Side-chain swaps in a nanobody against a putative pterin-4-alpha-carbinolamine dehydratase

The target was a putative pterin-4-alpha-carbinolamine dehydratase from Sulfolobales, possibly a single domain of the protein.

Target sequence: MSGISSKELEELKINGWIVLENGKKIKKEFRFKDFKQSVDFLKDIQPSADALDHHPDVCVYYNRVVVELTTHDVGGLTDLDYKLAIKLDELYKMKTS

Starting nanobody (VHH) sequence: EVQLVESGGGVVQPGGSLRLSCVASRILSRIYRIAWYRQTPGNQRDWLATITRKDIKFYADSVKGRFTVSRDNAKNTVYLQMNSLRPEDTALYYCRDIYTGYWGQGTLVTVSS

Modelled complex:
Amino acid sequence: MSGISSKELEELKINGWIVLENGKKIKKEFRFKDFKQSVDFLKDIQPSADALDHHPDVCVYYNRVVVELTTHDVGGLTDLDYKLAIKLDELYKMKTS
Amino acid sequence: EVQLVESGGGVVQPGGSLRLSCVASRILSRIYRIAWYRQTPGNQRDWLATITRKDIKFYADSVKGRFTVSRDNAKNTVYLQMNSLRPEDTALYYCRDIYTGYWGQGTLVTVSS
């Protein structure tokens, strides 16, 4: 499994992901109109995470879902984190206008 | 309480093969994501390979093509098959349960001519 490229990391930053822990973790807050949409988003994440067998750390604060991604195995970011982040961005776009 | 036990280490000549085993005891069928690491004196543990619950496997570049990770769920065991061994593969080898963070005790592999 390769690590995340500089180009891929820049793409994620442009899409609103914040880089933490000296490049070892990424984080993004997804905002919704109500709690139901937050729960629906969390439910929609599961098929994508399960398909990759790679799952995010997630906190839900009413209408906000805060997601953190890292590959604990290697102690940093990998292609799995990139792929899941892209899927989450796609899901968010589809769920919001 | 999770207890992971590595075994199968030993002395082998360059070009040889070994198969390491990582057996979970006491915590039943919860070895979903297991990774292998190795450590040489004075250095950090280096990640080598991971097998996930759904048998997705990924490897460090340094061992790709030579090492293969696999699982036998009936035996609660994960294996590391090491082929084409080199002197630089000499290390203490550990398995780790990624979800709990628990480490095994290690098994020594020595590759010498």

The site on the target took in a helix end and the following loop (Asp50 to His54), a second loop (Thr71 to Val74), the nearby Leu80 and the N-terminus. Numbering here runs sequentially along each chain and follows no antibody scheme. All structures and outcomes were computed, so experiments might show something different. Each mutant carried one swap in the binder and was compared with the parent, the best design up to that point.

The first mutant was Arg33Thr, in CDR1. The arginine had hydrogen-bonded to the backbone of target Asp53, and had packed and formed a salt bridge with target Asp73. With this swap, the complex was predicted to form far less readily. No reliable pose emerged. A short, neutral threonine probably could not span the two target loops as the arginine had.

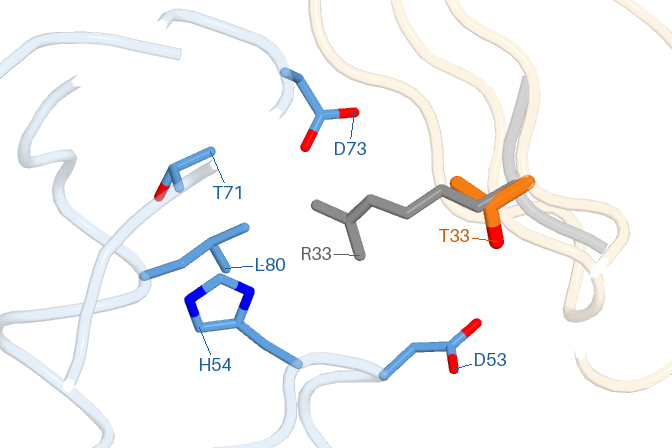
Arg33Thr overlaid on the parent's pose near target Asp53 and Asp73, with the old side chain gray, the new one orange and target residues blue. Dashes in these pictures mark polar contacts in a single prediction; some don't hold up in repeat predictions, and the text doesn't count them.

Thr52Trp, in CDR2, replaced a threonine that lay against target Asp53 and hydrogen-bonded to it. Predicted binding worsened sharply. The mutant could not be placed on the target with confidence, perhaps because the indole ring was too large for a position so close to the aspartate.

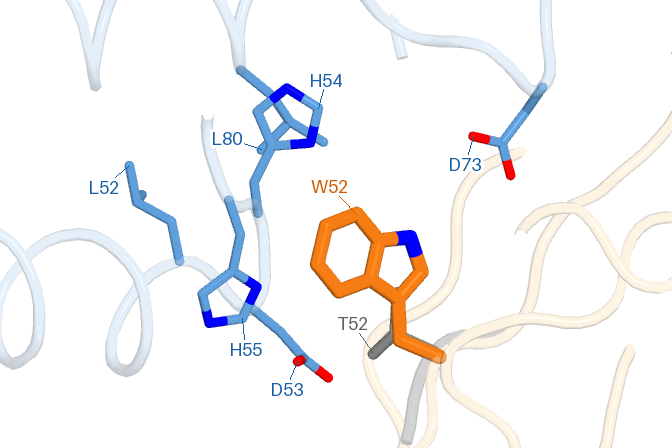
Thr52Trp overlaid on the parent's pose, near target Leu52, Asp53 and His54.

Phe58Tyr added a hydroxyl to a CDR2 ring that rested on target Met1 and Leu80. The variant was predicted to bind the target worse. The tyrosine kept those contacts and also packed and hydrogen-bonded with target Asp73, while binder Arg33 lost its packing on that aspartate. The new bond may not have repaid the cost of putting a polar group in largely nonpolar surroundings.

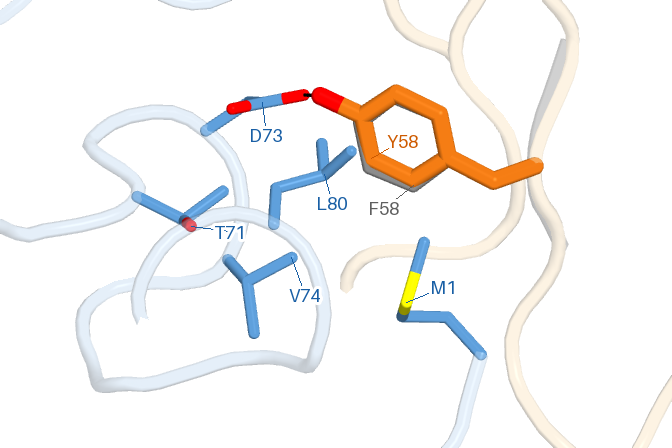
Phe58Tyr with target Met1, Asp73 and Leu80.

Arg33Phe put an aromatic ring in place of the arginine linking target Asp53 and Asp73. The variant's modelled grip was far looser than before, and its position on the target was uncertain. Phenylalanine offers bulk but neither charge nor hydrogen-bond donors, which presumably suited the acidic patch poorly.

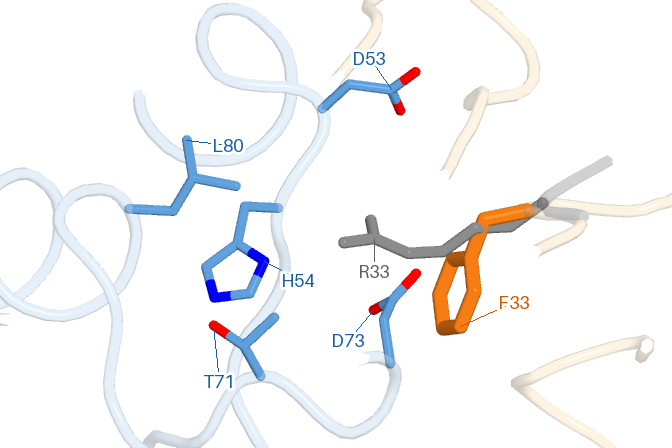
Arg33Phe overlaid on the parent's pose, near target Asp53, His54 and Asp73.

Ala35Leu enlarged a CDR1 residue that only grazed target Asp73. For predicted binding, the swap was strongly detrimental. No dependable complex was found. Leucine may have crowded the space where the aspartate met the binder, although without a pose this remained a guess.

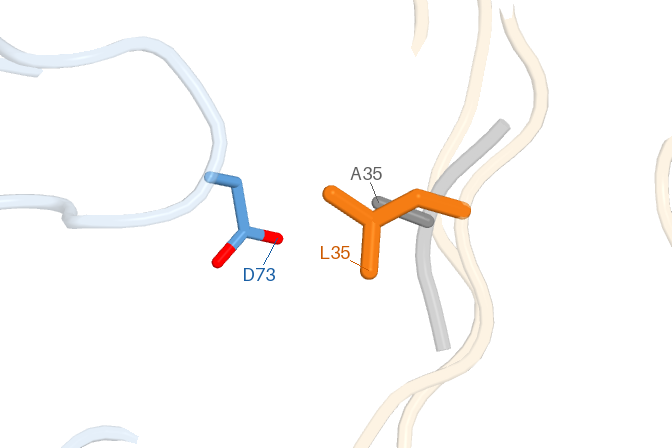
Ala35Leu with target Asp73.

Arg33Asn exchanged the arginine's salt bridge partner role at target Asp73, and its hydrogen bond to the Asp53 backbone, for a small amide. The complex was expected to form much less readily, and no clear binding mode appeared. Asparagine can donate hydrogen bonds, but it probably lacked the reach and charge needed here.

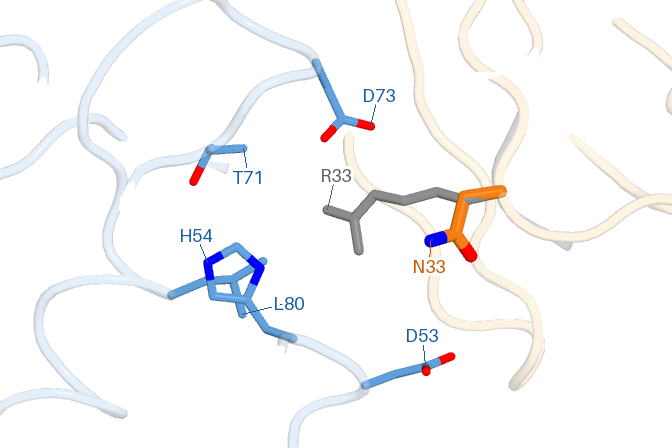
Arg33Asn overlaid on the parent's pose, near target Asp53, Thr71 and Asp73.

Arg30Ser removed a different CDR1 arginine, one with no lasting contact with the target. Predicted binding held, and the parent was kept. The serine made no regular contact either, suggesting that a positive charge mattered little when it sat away from the target's aspartates.

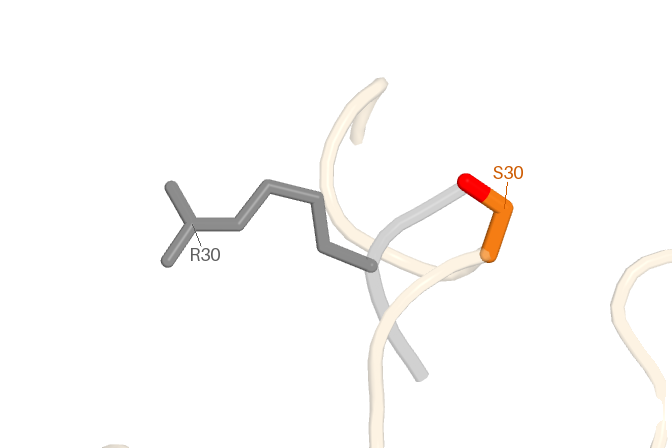
Arg30Ser with the old binder overlaid on the new pose, and no target residue near enough to draw.

Thr52Tyr placed a phenol where the threonine had packed and hydrogen-bonded with target Asp53. The variant was computed to bind far worse and had no trustworthy pose. Tyrosine keeps a hydroxyl but carries it much farther from the backbone. As with tryptophan, the ring was probably too large.

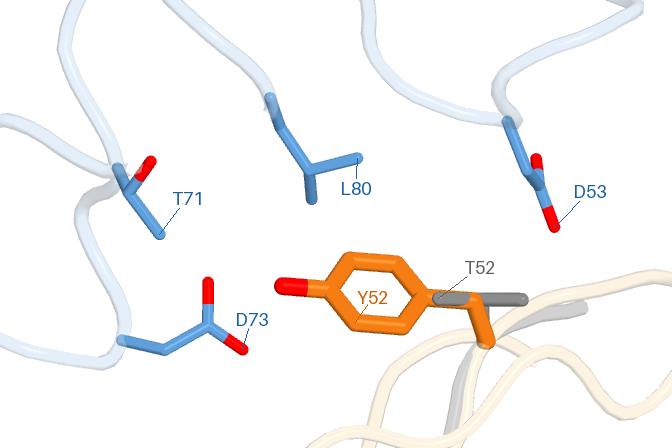
Thr52Tyr overlaid on the parent's pose, near target Asp53, Asp73 and Leu80.

Ile56Gln made a polar residue of a CDR2 isoleucine that lightly brushed target Ala51, Leu52 and Asp53. The predicted grip was much looser than before, with no well-defined complex. Such faint contacts did not explain so large a loss. The isoleucine may have supplied nonpolar cover beside Leu52, or helped shape its own loop.

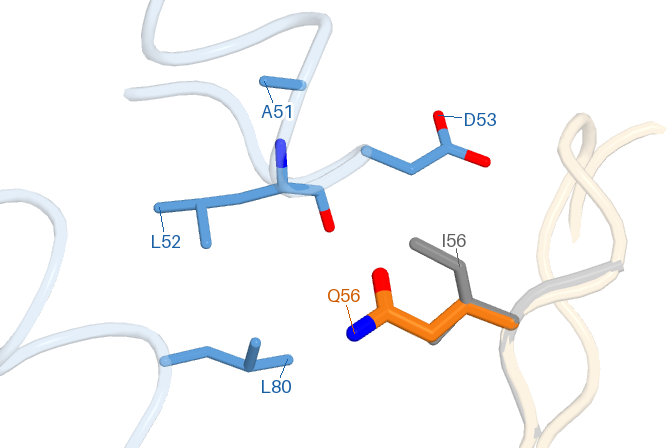
Ile56Gln overlaid on the parent's pose, near target Ala51, Leu52, Asp53 and Leu80.

Arg33His substituted an imidazole for the guanidinium that engaged target Asp73 and the backbone of Asp53. The swap was predicted to be highly detrimental, and the mutant's placement was unresolved. Histidine is shorter and mostly uncharged at neutral pH, so it was probably a poor stand-in.

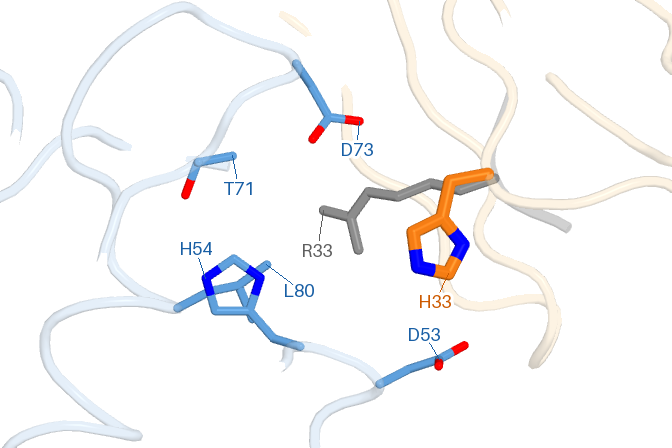
Arg33His overlaid on the parent's pose, near target Asp53, His54 and Asp73.

Tyr59Thr shrank a CDR2 residue that had no persistent contact with the target. The complex was predicted to form about as readily, so the parent stayed. The threonine likewise stayed out of steady contact, and this side chain appeared to contribute little.

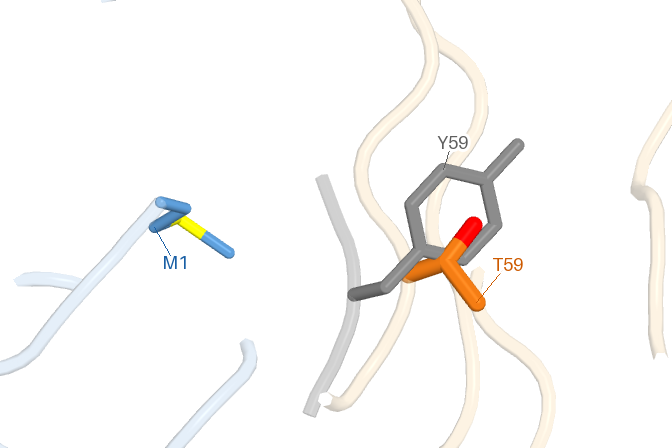
Tyr59Thr with target Met1.

Thr52Asn offered an amide in place of the hydroxyl-bearing side chain that packed and hydrogen-bonded with target Asp53. Modelled binding held, and the swap was not carried forward. The asparagine still packed on Asp53 but hydrogen-bonded to the backbone of target Leu52 instead. Binder Arg33 gained a salt bridge to Asp53 and lost its packing on Asp73, while binder Arg53 gained packing on target Asp53. Binder Lys54 came to rest on Ala51 but lost its hydrogen bonds to Asp50 and Asp53. These shifts seemed to cancel, and the position apparently accepted a small polar residue where it had rejected rings.

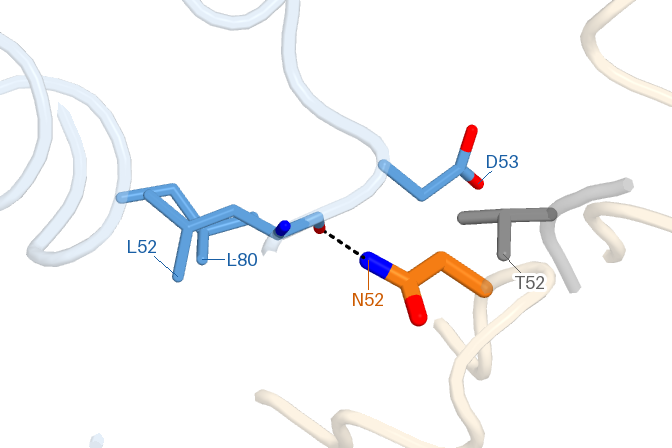
Thr52Asn with target Leu52, Asp53 and Leu80.

Arg33Lys kept the positive charge of the residue that bridged target Asp53 and Asp73. The variant was predicted to bind far worse, and no convincing pose was obtained. Charge alone was evidently insufficient. Arginine's longer, flat guanidinium can donate hydrogen bonds over a wider span than lysine's amine, which may have let it hold both loops at once.

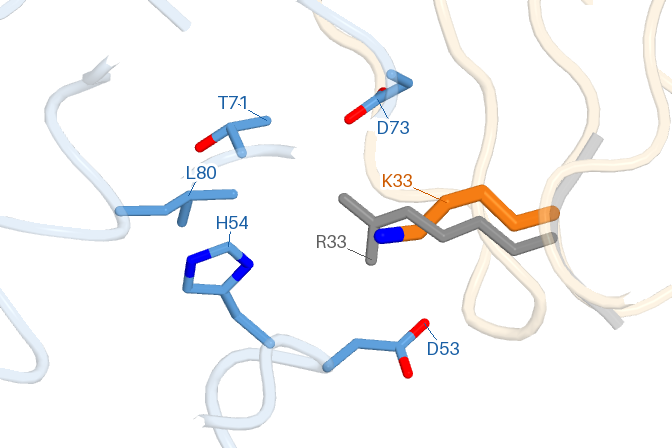
Arg33Lys overlaid on the parent's pose, near target Asp53, His54 and Asp73.

Lys54Thr shortened a CDR2 residue that had hydrogen-bonded to the backbone of target Asp50, packed on target Asp53 and bonded to it through its own backbone. The variant's predicted grip was tighter than before, and it became the parent. The threonine traded those contacts for a hydrogen bond to the backbone of target Ala51. Binder Arg53 took over the bond to the Asp50 backbone and packed on target Asp53, and Tyr99 in CDR3 gained a hydrogen bond to that aspartate. Meanwhile, binder Thr52 lost its hydrogen bond to Asp53, and Arg33 its packing on Asp73. The compact side chain may have let CDR2 settle better against the helix end, where backbone carbonyls are free to accept hydrogen bonds.

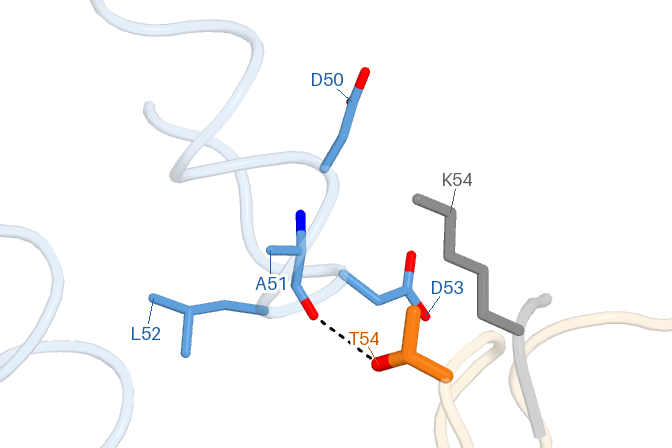
Lys54Thr with target Asp50, Ala51, Leu52 and Asp53.

Arg33Asp, made in this new parent, reversed the charge of a residue that still bonded to the backbone of target Asp53 and formed a salt bridge with Asp73. For computed binding, it was severely detrimental, and no credible pose remained. Besides losing the guanidinium, the mutant probably suffered repulsion from the target's aspartates.

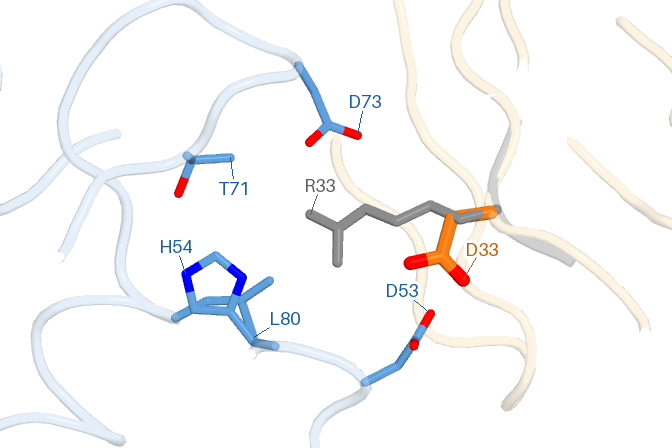
Arg33Asp overlaid on the parent's pose, near target Asp53, His54 and Asp73.

Phe58Leu replaced a ring that, in the Lys54Thr parent, lay against target Thr71 and Leu80. The complex was predicted to form more readily, and the swap was kept. The leucine retained Leu80 and packed on target Ser2 and Thr78 in place of Thr71. Binder Arg33 added a salt bridge to target Asp53, and binder Thr54 packed on Ala51. Taken with the tyrosine result, this suggested that a smaller nonpolar side chain fitted here best and let its neighbors sit closer.

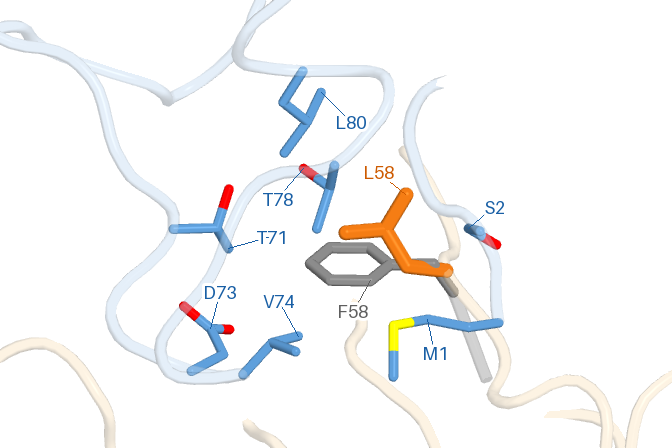
Phe58Leu with target Ser2, Thr71, Thr78 and Leu80.

The best design overall carried Lys54Thr and Phe58Leu. It was predicted to bind far better than the starting nanobody, and its interface was modelled with confidence.

Final sequence: EVQLVESGGGVVQPGGSLRLSCVASRILSRIYRIAWYRQTPGNQRDWLATITRTDIKLYADSVKGRFTVSRDNAKNTVYLQMNSLRPEDTALYYCRDIYTGYWGQGTLVTVSS

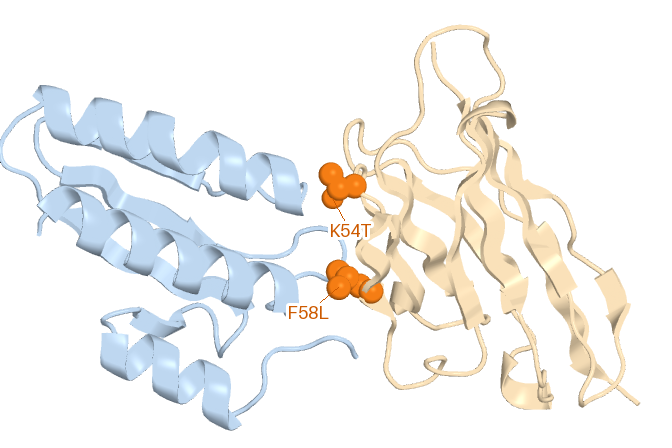
The whole final complex, with the target pale blue, the binder pale orange and the side chains that differ from the start as orange spheres.

On this target, the predictions favored a binder built around the target's Asp53 and Asp73. Binder Arg33 formed salt bridges with both in the final model, and none of the replacements tried, even lysine, could stand in for it. Target Asp53 was also held by binder Arg53 and Tyr99. Target Asp73 was surrounded by hydrogen bonds from binder Thr50 and Tyr37 and by packing from Trp47 and Ile98. Apart from Arg33, those supporting residues were never swapped, so their importance was inferred from contacts alone.

Around that core, the predictions favored compact side chains: alanine at binder position 35, threonine or asparagine at 52, and threonine at 54 against the helix end. They favored aliphatic residues beside the target's leucines, with binder Ile56 on Leu52 and Leu80, and binder Leu58 on Leu80 and Thr78. Positions 30 and 59 tolerated the smaller residues tried, although the backbone of Tyr59, along with binder Asp61, reached the target's N-terminus in the final model. The changes to avoid, by these predictions, were loss of Arg33, added bulk at 35, aromatic rings at 52, and polar groups at 56 or 58.